The target is the HTH-type transcriptional repressor YtrA, from Bacillota.

Target sequence: MQLKDQIKCAIATGRLRPGEQLPTVRQLAVELRINPNTVSRVYSELEREGLLATRQGKGSFVQEKNVVSPALPVLEKLIDDLLVRALELGFSIDQVMDILQKKVKEAEPIGPEKGKRE

Starting nanobody, numbered sequentially along the chain: QVKLEESGGGLVQAGGSLRLSCAASGRTSGIGGMGWFRQTPGKERELVAAISRSGIITHYADSVKGRFTISRDNAKSTVYLQMNSLKPEDTAVYYCAANDSLTKREYWGPGTQVTVSS

Folding the sequences together gives this model.
């Protein structure tokens, strides 16, 4: 799902910060010229996945960093699998970290933080 | 109230690239979503790409996904369309559009010609 993946990526890269308010379903549907039911479904799915939270009367917000996700063991297993697979392919852990760091830098937030940290 | 002016159109060979720009002037604080449409003679104007007020969330027509990238600079009230891997069927007049998410009023630019030769 194009919309869902974009929001997930924006959260992961910090373009949408913890606690940040998203546009309402109606606003986003108008802005992107897409069906509001599509936006509503994506918001509901992201809420079920623990990435968004609804605050009564206030709308949808990016989940705070300090909220412990029940999916942490799943993430740890995925990382373990990544490391095993990378070593099987002949990559060192240092090479894996370099690739991850490069990918994270390529996804740096747009807006007030325009410069590279380096 | 809001005026839109496109630039960057022209003639390019198939496989080439162009970057369109659209600057908004006037009462730009009310602009929500921005986007690009295109029209060939004898056909209805079609949506190419749209981008949310924040610039974080986008939507693309299937025919341009992976080849075109929409972005915006809210400090300059400007939206961009990077068009890569251009094909003859991308030949059209490209129109910049903006909407006010609250009133649903739409604003349109005069259009810029893009011609892709084989």

All structures here, and the direction of every change in binding, come from computation and have not been checked by measurement.

## Mutant 1: T58S

We begin in CDR2 with T58S, which is predicted to impair binding severely. Threonine and serine both hydrogen-bond to the target's helical Q6, including through the backbone, so the contacts don't explain the loss. Perhaps threonine's methyl group helps hold the local shape.

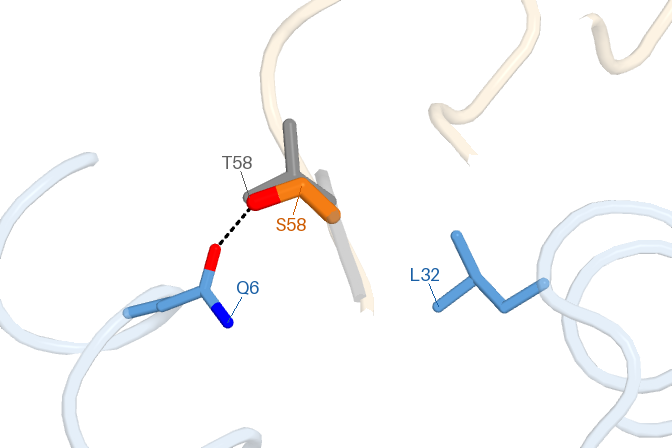
T58S beside target Q6 and L32, with the old side chain in gray, the new one in orange and target residues in blue. These views use one predicted model apiece and draw its polar contacts as dashes; a bond that most other predictions lack is treated as absent in the text.

## Mutant 2: G32N

With G32N, in CDR1, predicted affinity is far lower. The glycine only grazes target E31, and with asparagine the nanobody can no longer be placed reliably. This position may need glycine's small size or its backbone freedom.

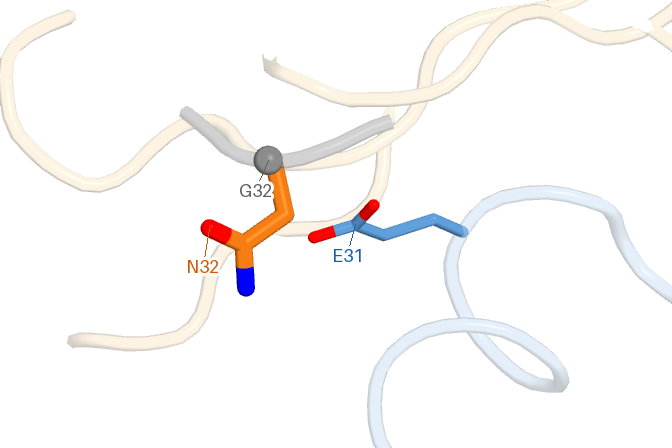
G32N next to target E31.

## Mutant 3: A97V

A97V, in CDR3, is predicted to improve binding. Alanine hardly reaches the target's loop residue R33, whereas valine rests against it, plausibly using the greasy stretch of arginine's side chain. The gain comes even though the binder's N99 loses its hydrogen bond to the backbone of target V30. This mutant becomes the running best, and we carry V97 forward.

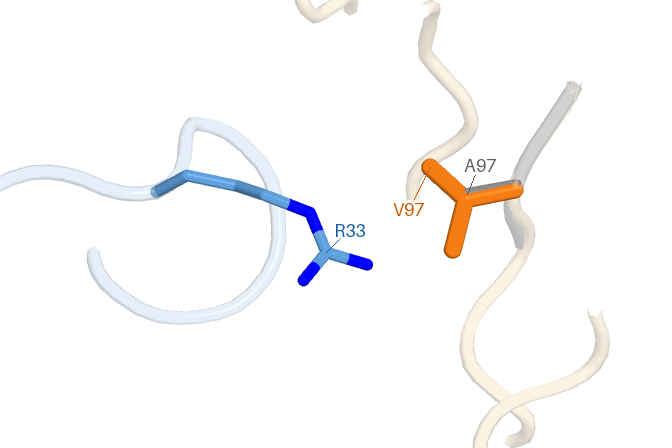
A97V at target R33, with the old binder laid onto the new pose.

## Mutant 4: S52D

Back in CDR2, S52D is predicted to destabilize the complex greatly. Serine sits lightly against target L28, E31 and L32, and aspartate leaves no dependable pose. The larger side chain may not fit, and a negative charge beside E31 could add to the trouble.

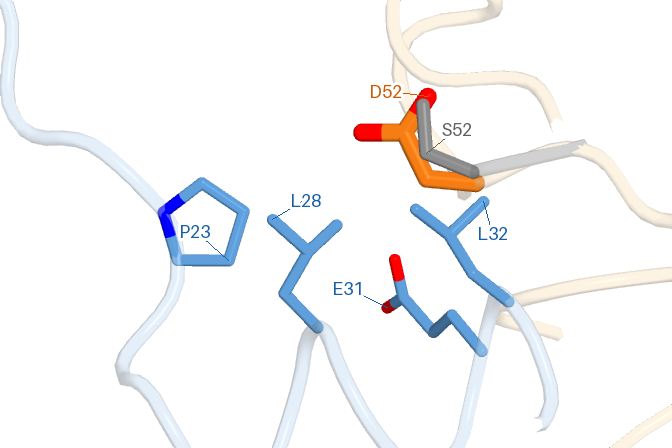
S52D laid onto the earlier design's pose, near target P23, L28, E31 and L32.

## Mutant 5: I51G

Predicted affinity is lower for I51G, one position earlier in CDR2. Both residues merely brush target E31 and L32, so the interface offers no explanation. Isoleucine may instead support the loop from within the nanobody.

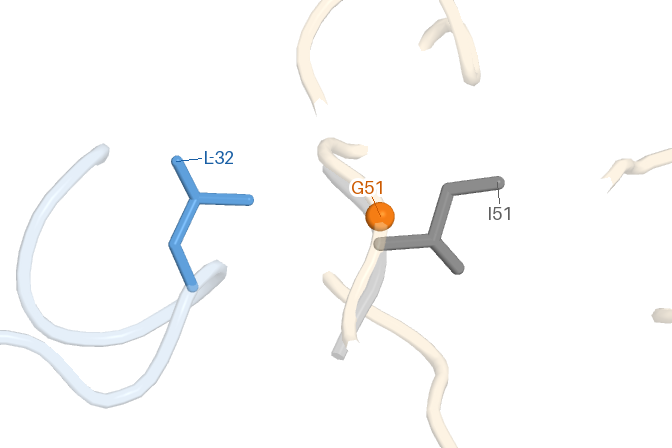
I51G near target L32.

## Mutant 6: E106G

E106G, in CDR3, is predicted to impair binding sharply. Glutamate forms a salt bridge with target R33, while glycine keeps no lasting contact with the target. The binder's K104 now leans on target V30, but that apparently cannot make up for the missing charge pair.

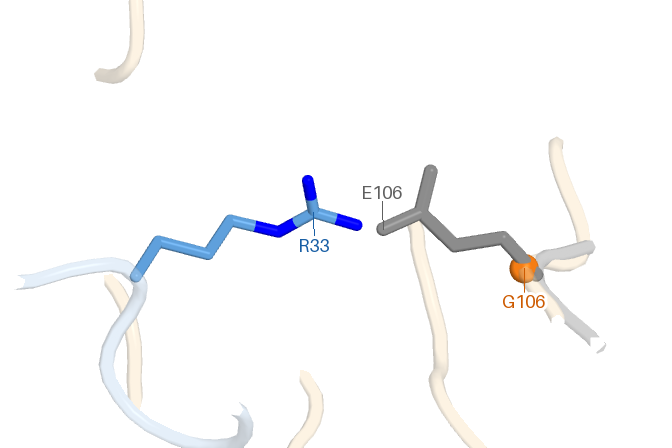
E106G opposite target R33.

## Mutant 7: I56V

For I56V, in CDR2, predicted affinity is much lower. Isoleucine lies against R15 and L16 in a target loop, and the shorter valine keeps only L16. The pose also moves, and the binder's N99 comes away from target V30. Losing a single carbon seems to unsettle more than the immediate neighborhood.

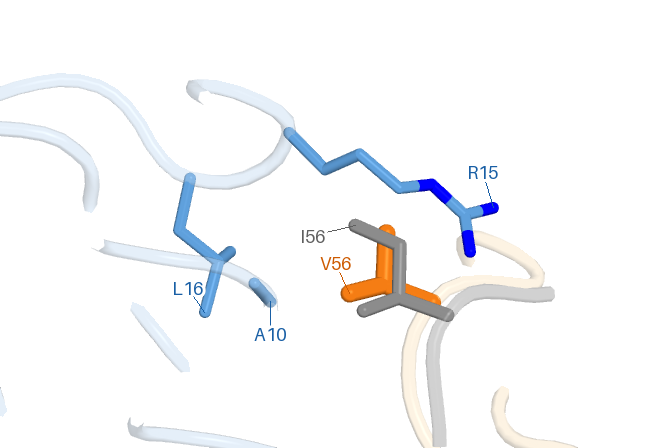
I56V with target A10, R15 and L16.

## Mutant 8: M34L

M34L, in CDR1, leaves predicted binding essentially unchanged. Methionine has only a glancing contact with target E31, and leucine has no persistent one, so this hydrophobic swap probably gives up little. The running best keeps its methionine.

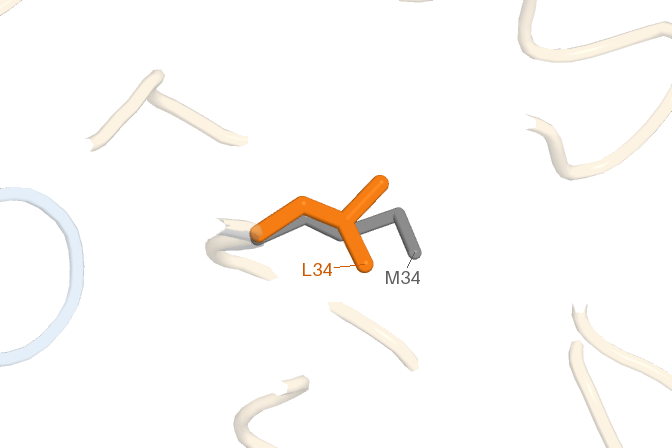
M34L, with no target residue close enough to be drawn.

## Mutant 9: I51M

I51M is predicted to destabilize the complex. Like isoleucine, methionine just skims target E31 and L32, and the binder's I57 even gains a contact with target L3. The contacts don't account for the drop. Since glycine also does worse, CDR2 may rely on isoleucine's branched shape here.

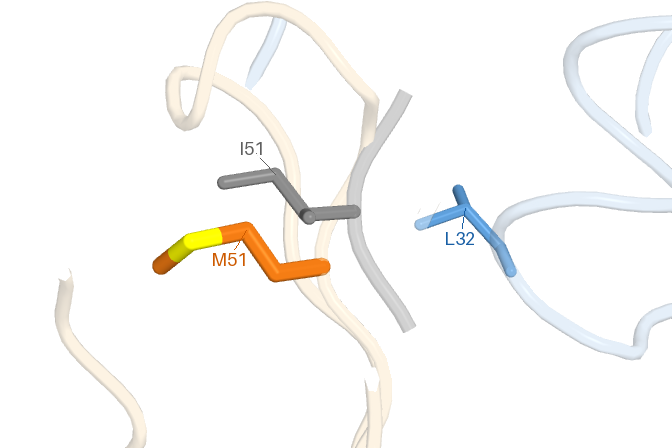
I51M near target L32.

## Mutant 10: G33R

With G33R, in CDR1, predicted affinity is drastically lower. The glycine lies at the edge of contact with target E31, and we might imagine an arginine pairing with that acid. Instead, no credible binding arrangement emerges, suggesting there is too little room against the target's helix.

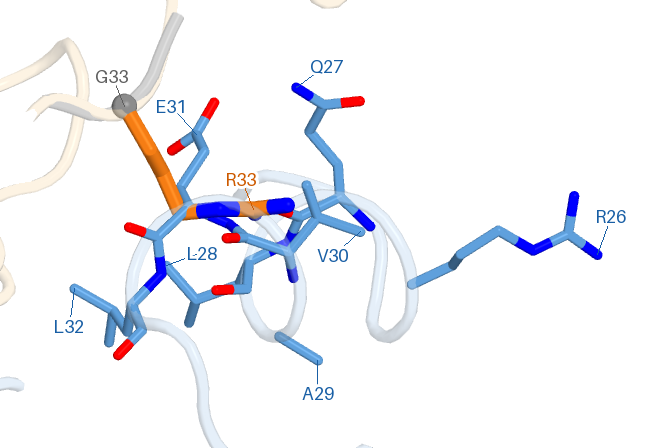
Binder mutation G33R laid onto the earlier design's pose, beside the target stretch from R26 to L32.

## Mutant 11: I56L

I56L is predicted to bind about as well as the running best. Leucine is the same size as isoleucine and meets both target R15 and L16. Alongside the valine result, this suggests that reach matters more than where the side chain branches. We stay with isoleucine.

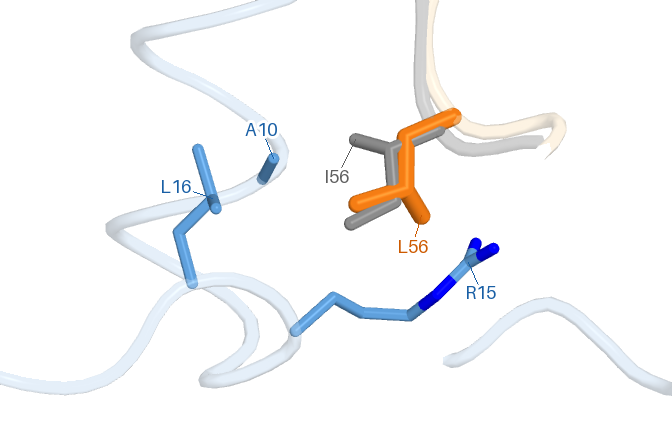
I56L with target A10, R15 and L16.

## Mutant 12: E106K

E106K is predicted to destabilize the complex severely. It replaces the salt-bridge partner of target R33 with a positive charge, and the pose becomes uncertain. Repulsion is plausible, but glycine also fares badly, so the shared cause is probably the loss of the acid.

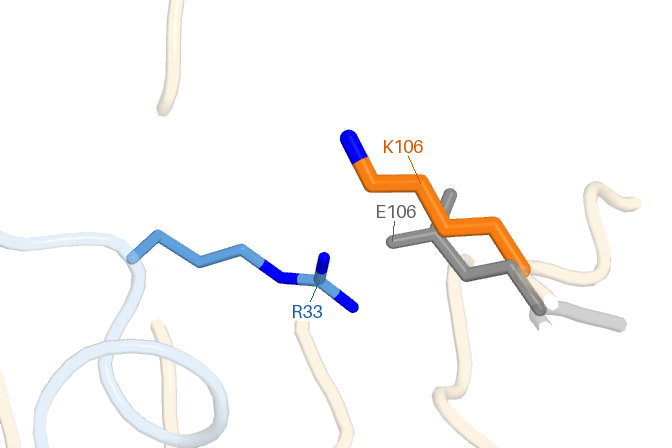
E106K opposite target R33.

## Mutant 13: S52R

Predicted affinity is far lower with S52R. Serine's light touch on target L28, E31 and L32 gives way to a complex that cannot be modelled with confidence. Both charges have now had this effect, so repulsion from E31 cannot be the whole story.

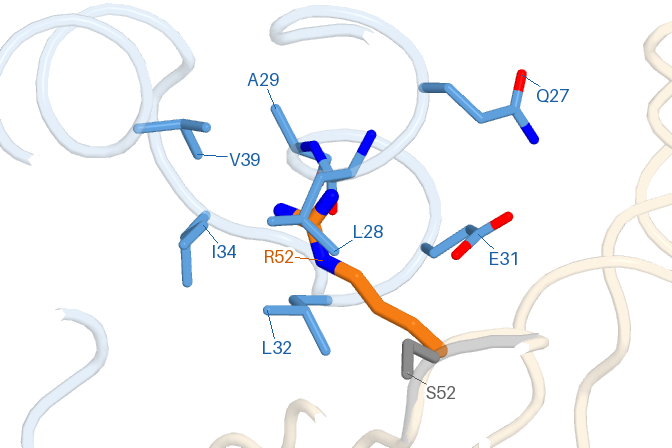
S52R laid onto the earlier design's pose, among target Q27, L28, A29, E31, L32, I34 and V39.

## Mutant 14: S52L

S52L is predicted to impair binding heavily. Leucine might seem a natural partner for target L28 and L32, which serine only brushes, yet again no reliable pose appears. Acidic, basic and hydrophobic replacements are all larger than serine, so lack of space is the simplest inference.

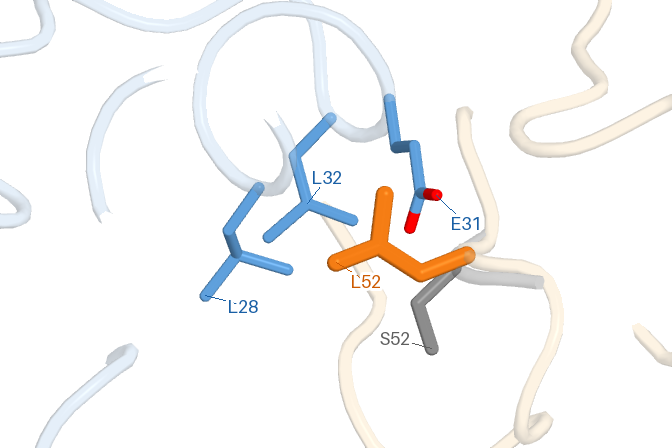
S52L laid onto the earlier design's pose, against target L28, E31 and L32.

## Mutant 15: I57L

I57L, in CDR2, is predicted to stabilize the complex. Isoleucine nestles against target I7, L28 and L32, and leucine keeps these while also reaching L3 and Q6. Branching farther from the backbone probably lets it fill this largely hydrophobic patch between helices more fully. L57 joins V97 in the new running best.

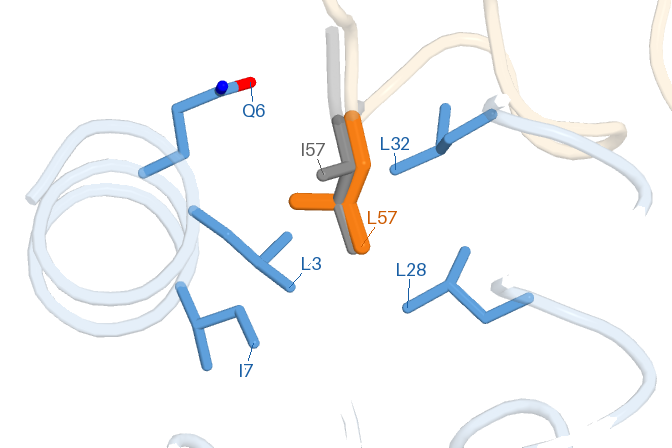
I57L among target L3, Q6, I7, L28 and L32.

## Mutant 16: H59I

With H59I, also in CDR2, predicted affinity is lower. Histidine rests on the target's loop residue I34. Isoleucine keeps that contact and adds target L32, while the binder's N99 regains its hydrogen bond to the backbone of target V30. These gains leave the decline unexplained, although histidine's flat, polar ring may simply suit the spot better.

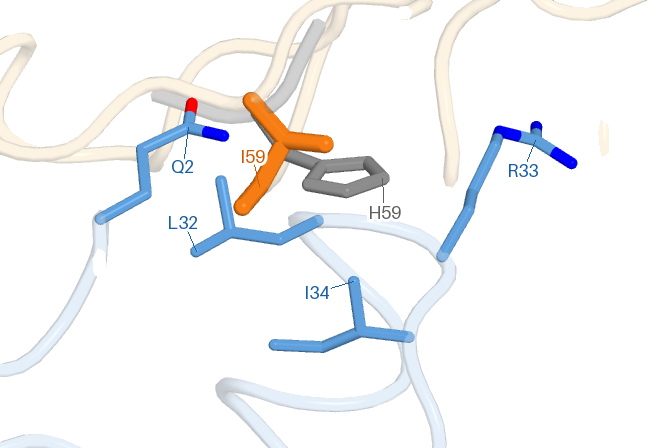
H59I beside target Q2, L32, R33 and I34.

## Mutant 17: I56W

I56W is predicted to impair binding. Where isoleucine touches both target R15 and L16, tryptophan holds only R15. Valine keeps the opposite partner and also loses ground, while leucine keeps both and holds level. The position seems to need a side chain that spans the pair.

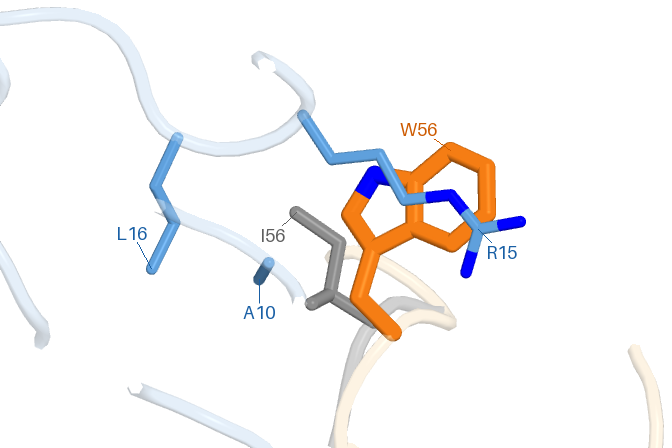
I56W with target A10, R15 and L16.

## Mutant 18: N99D

N99D, in CDR3, makes no appreciable difference to predicted affinity. Aspartate has nearly the same shape as asparagine and sits against target V30 just as it does. Elsewhere, the binder's H59 gains a hydrogen bond to target Q2, without evident benefit. We keep asparagine.

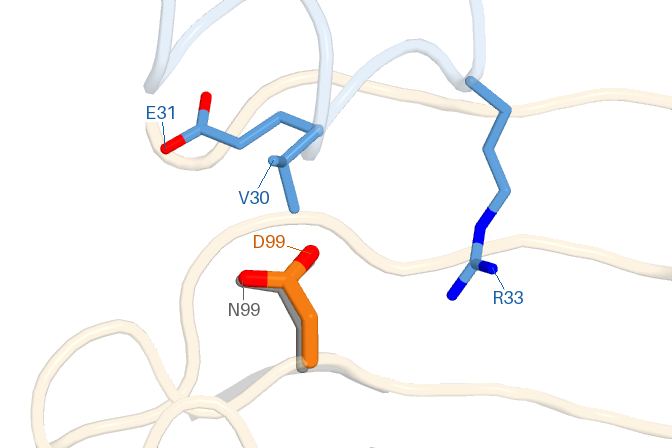
N99D near target V30, E31 and R33.

## What this target wants

The best design overall is mutant 15, carrying A97V+I57L. Its interface is modelled with confidence, and its predicted affinity is far higher than that of the starting nanobody.

Final sequence: QVKLEESGGGLVQAGGSLRLSCAASGRTSGIGGMGWFRQTPGKERELVAAISRSGILTHYADSVKGRFTISRDNAKSTVYLQMNSLKPEDTAVYYCVANDSLTKREYWGPGTQVTVSS

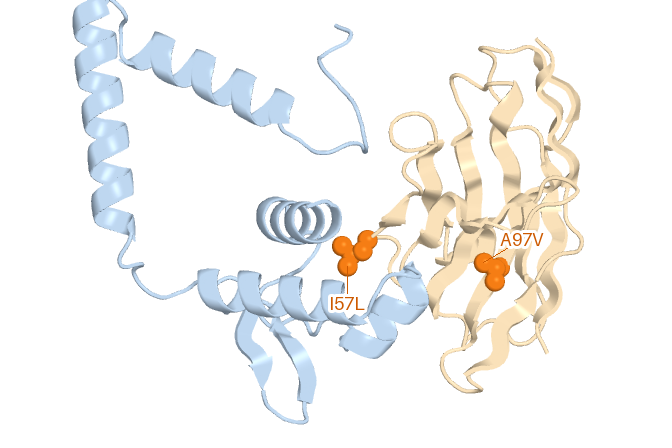
The whole final complex, with the target in pale blue, the binder in pale orange and the side chains that differ from the start as orange spheres.

Around target R33, the predictions favor an acid, the binder's E106, together with hydrophobic packing from V97. Framework residues F37 and L47 also meet that arginine, though neither is varied here.

In CDR2, they favor leucine at 57 for the patch around target L3, I7, L28 and L32, and isoleucine or leucine at 56 to span target R15 and L16. They also prefer threonine at 58, bonded to target Q6, histidine at 59, against target I34, and isoleucine at 51. In CDR3, position 99 accepts asparagine or aspartate against target V30.

The predictions argue against enlarging the binder's G32, G33 or S52 near target E31, removing or reversing the charge at binder position 106, and making position 56 shorter or much bulkier. What they favor is modest hydrophobic refinement, with the salt bridge intact and the small residues left small.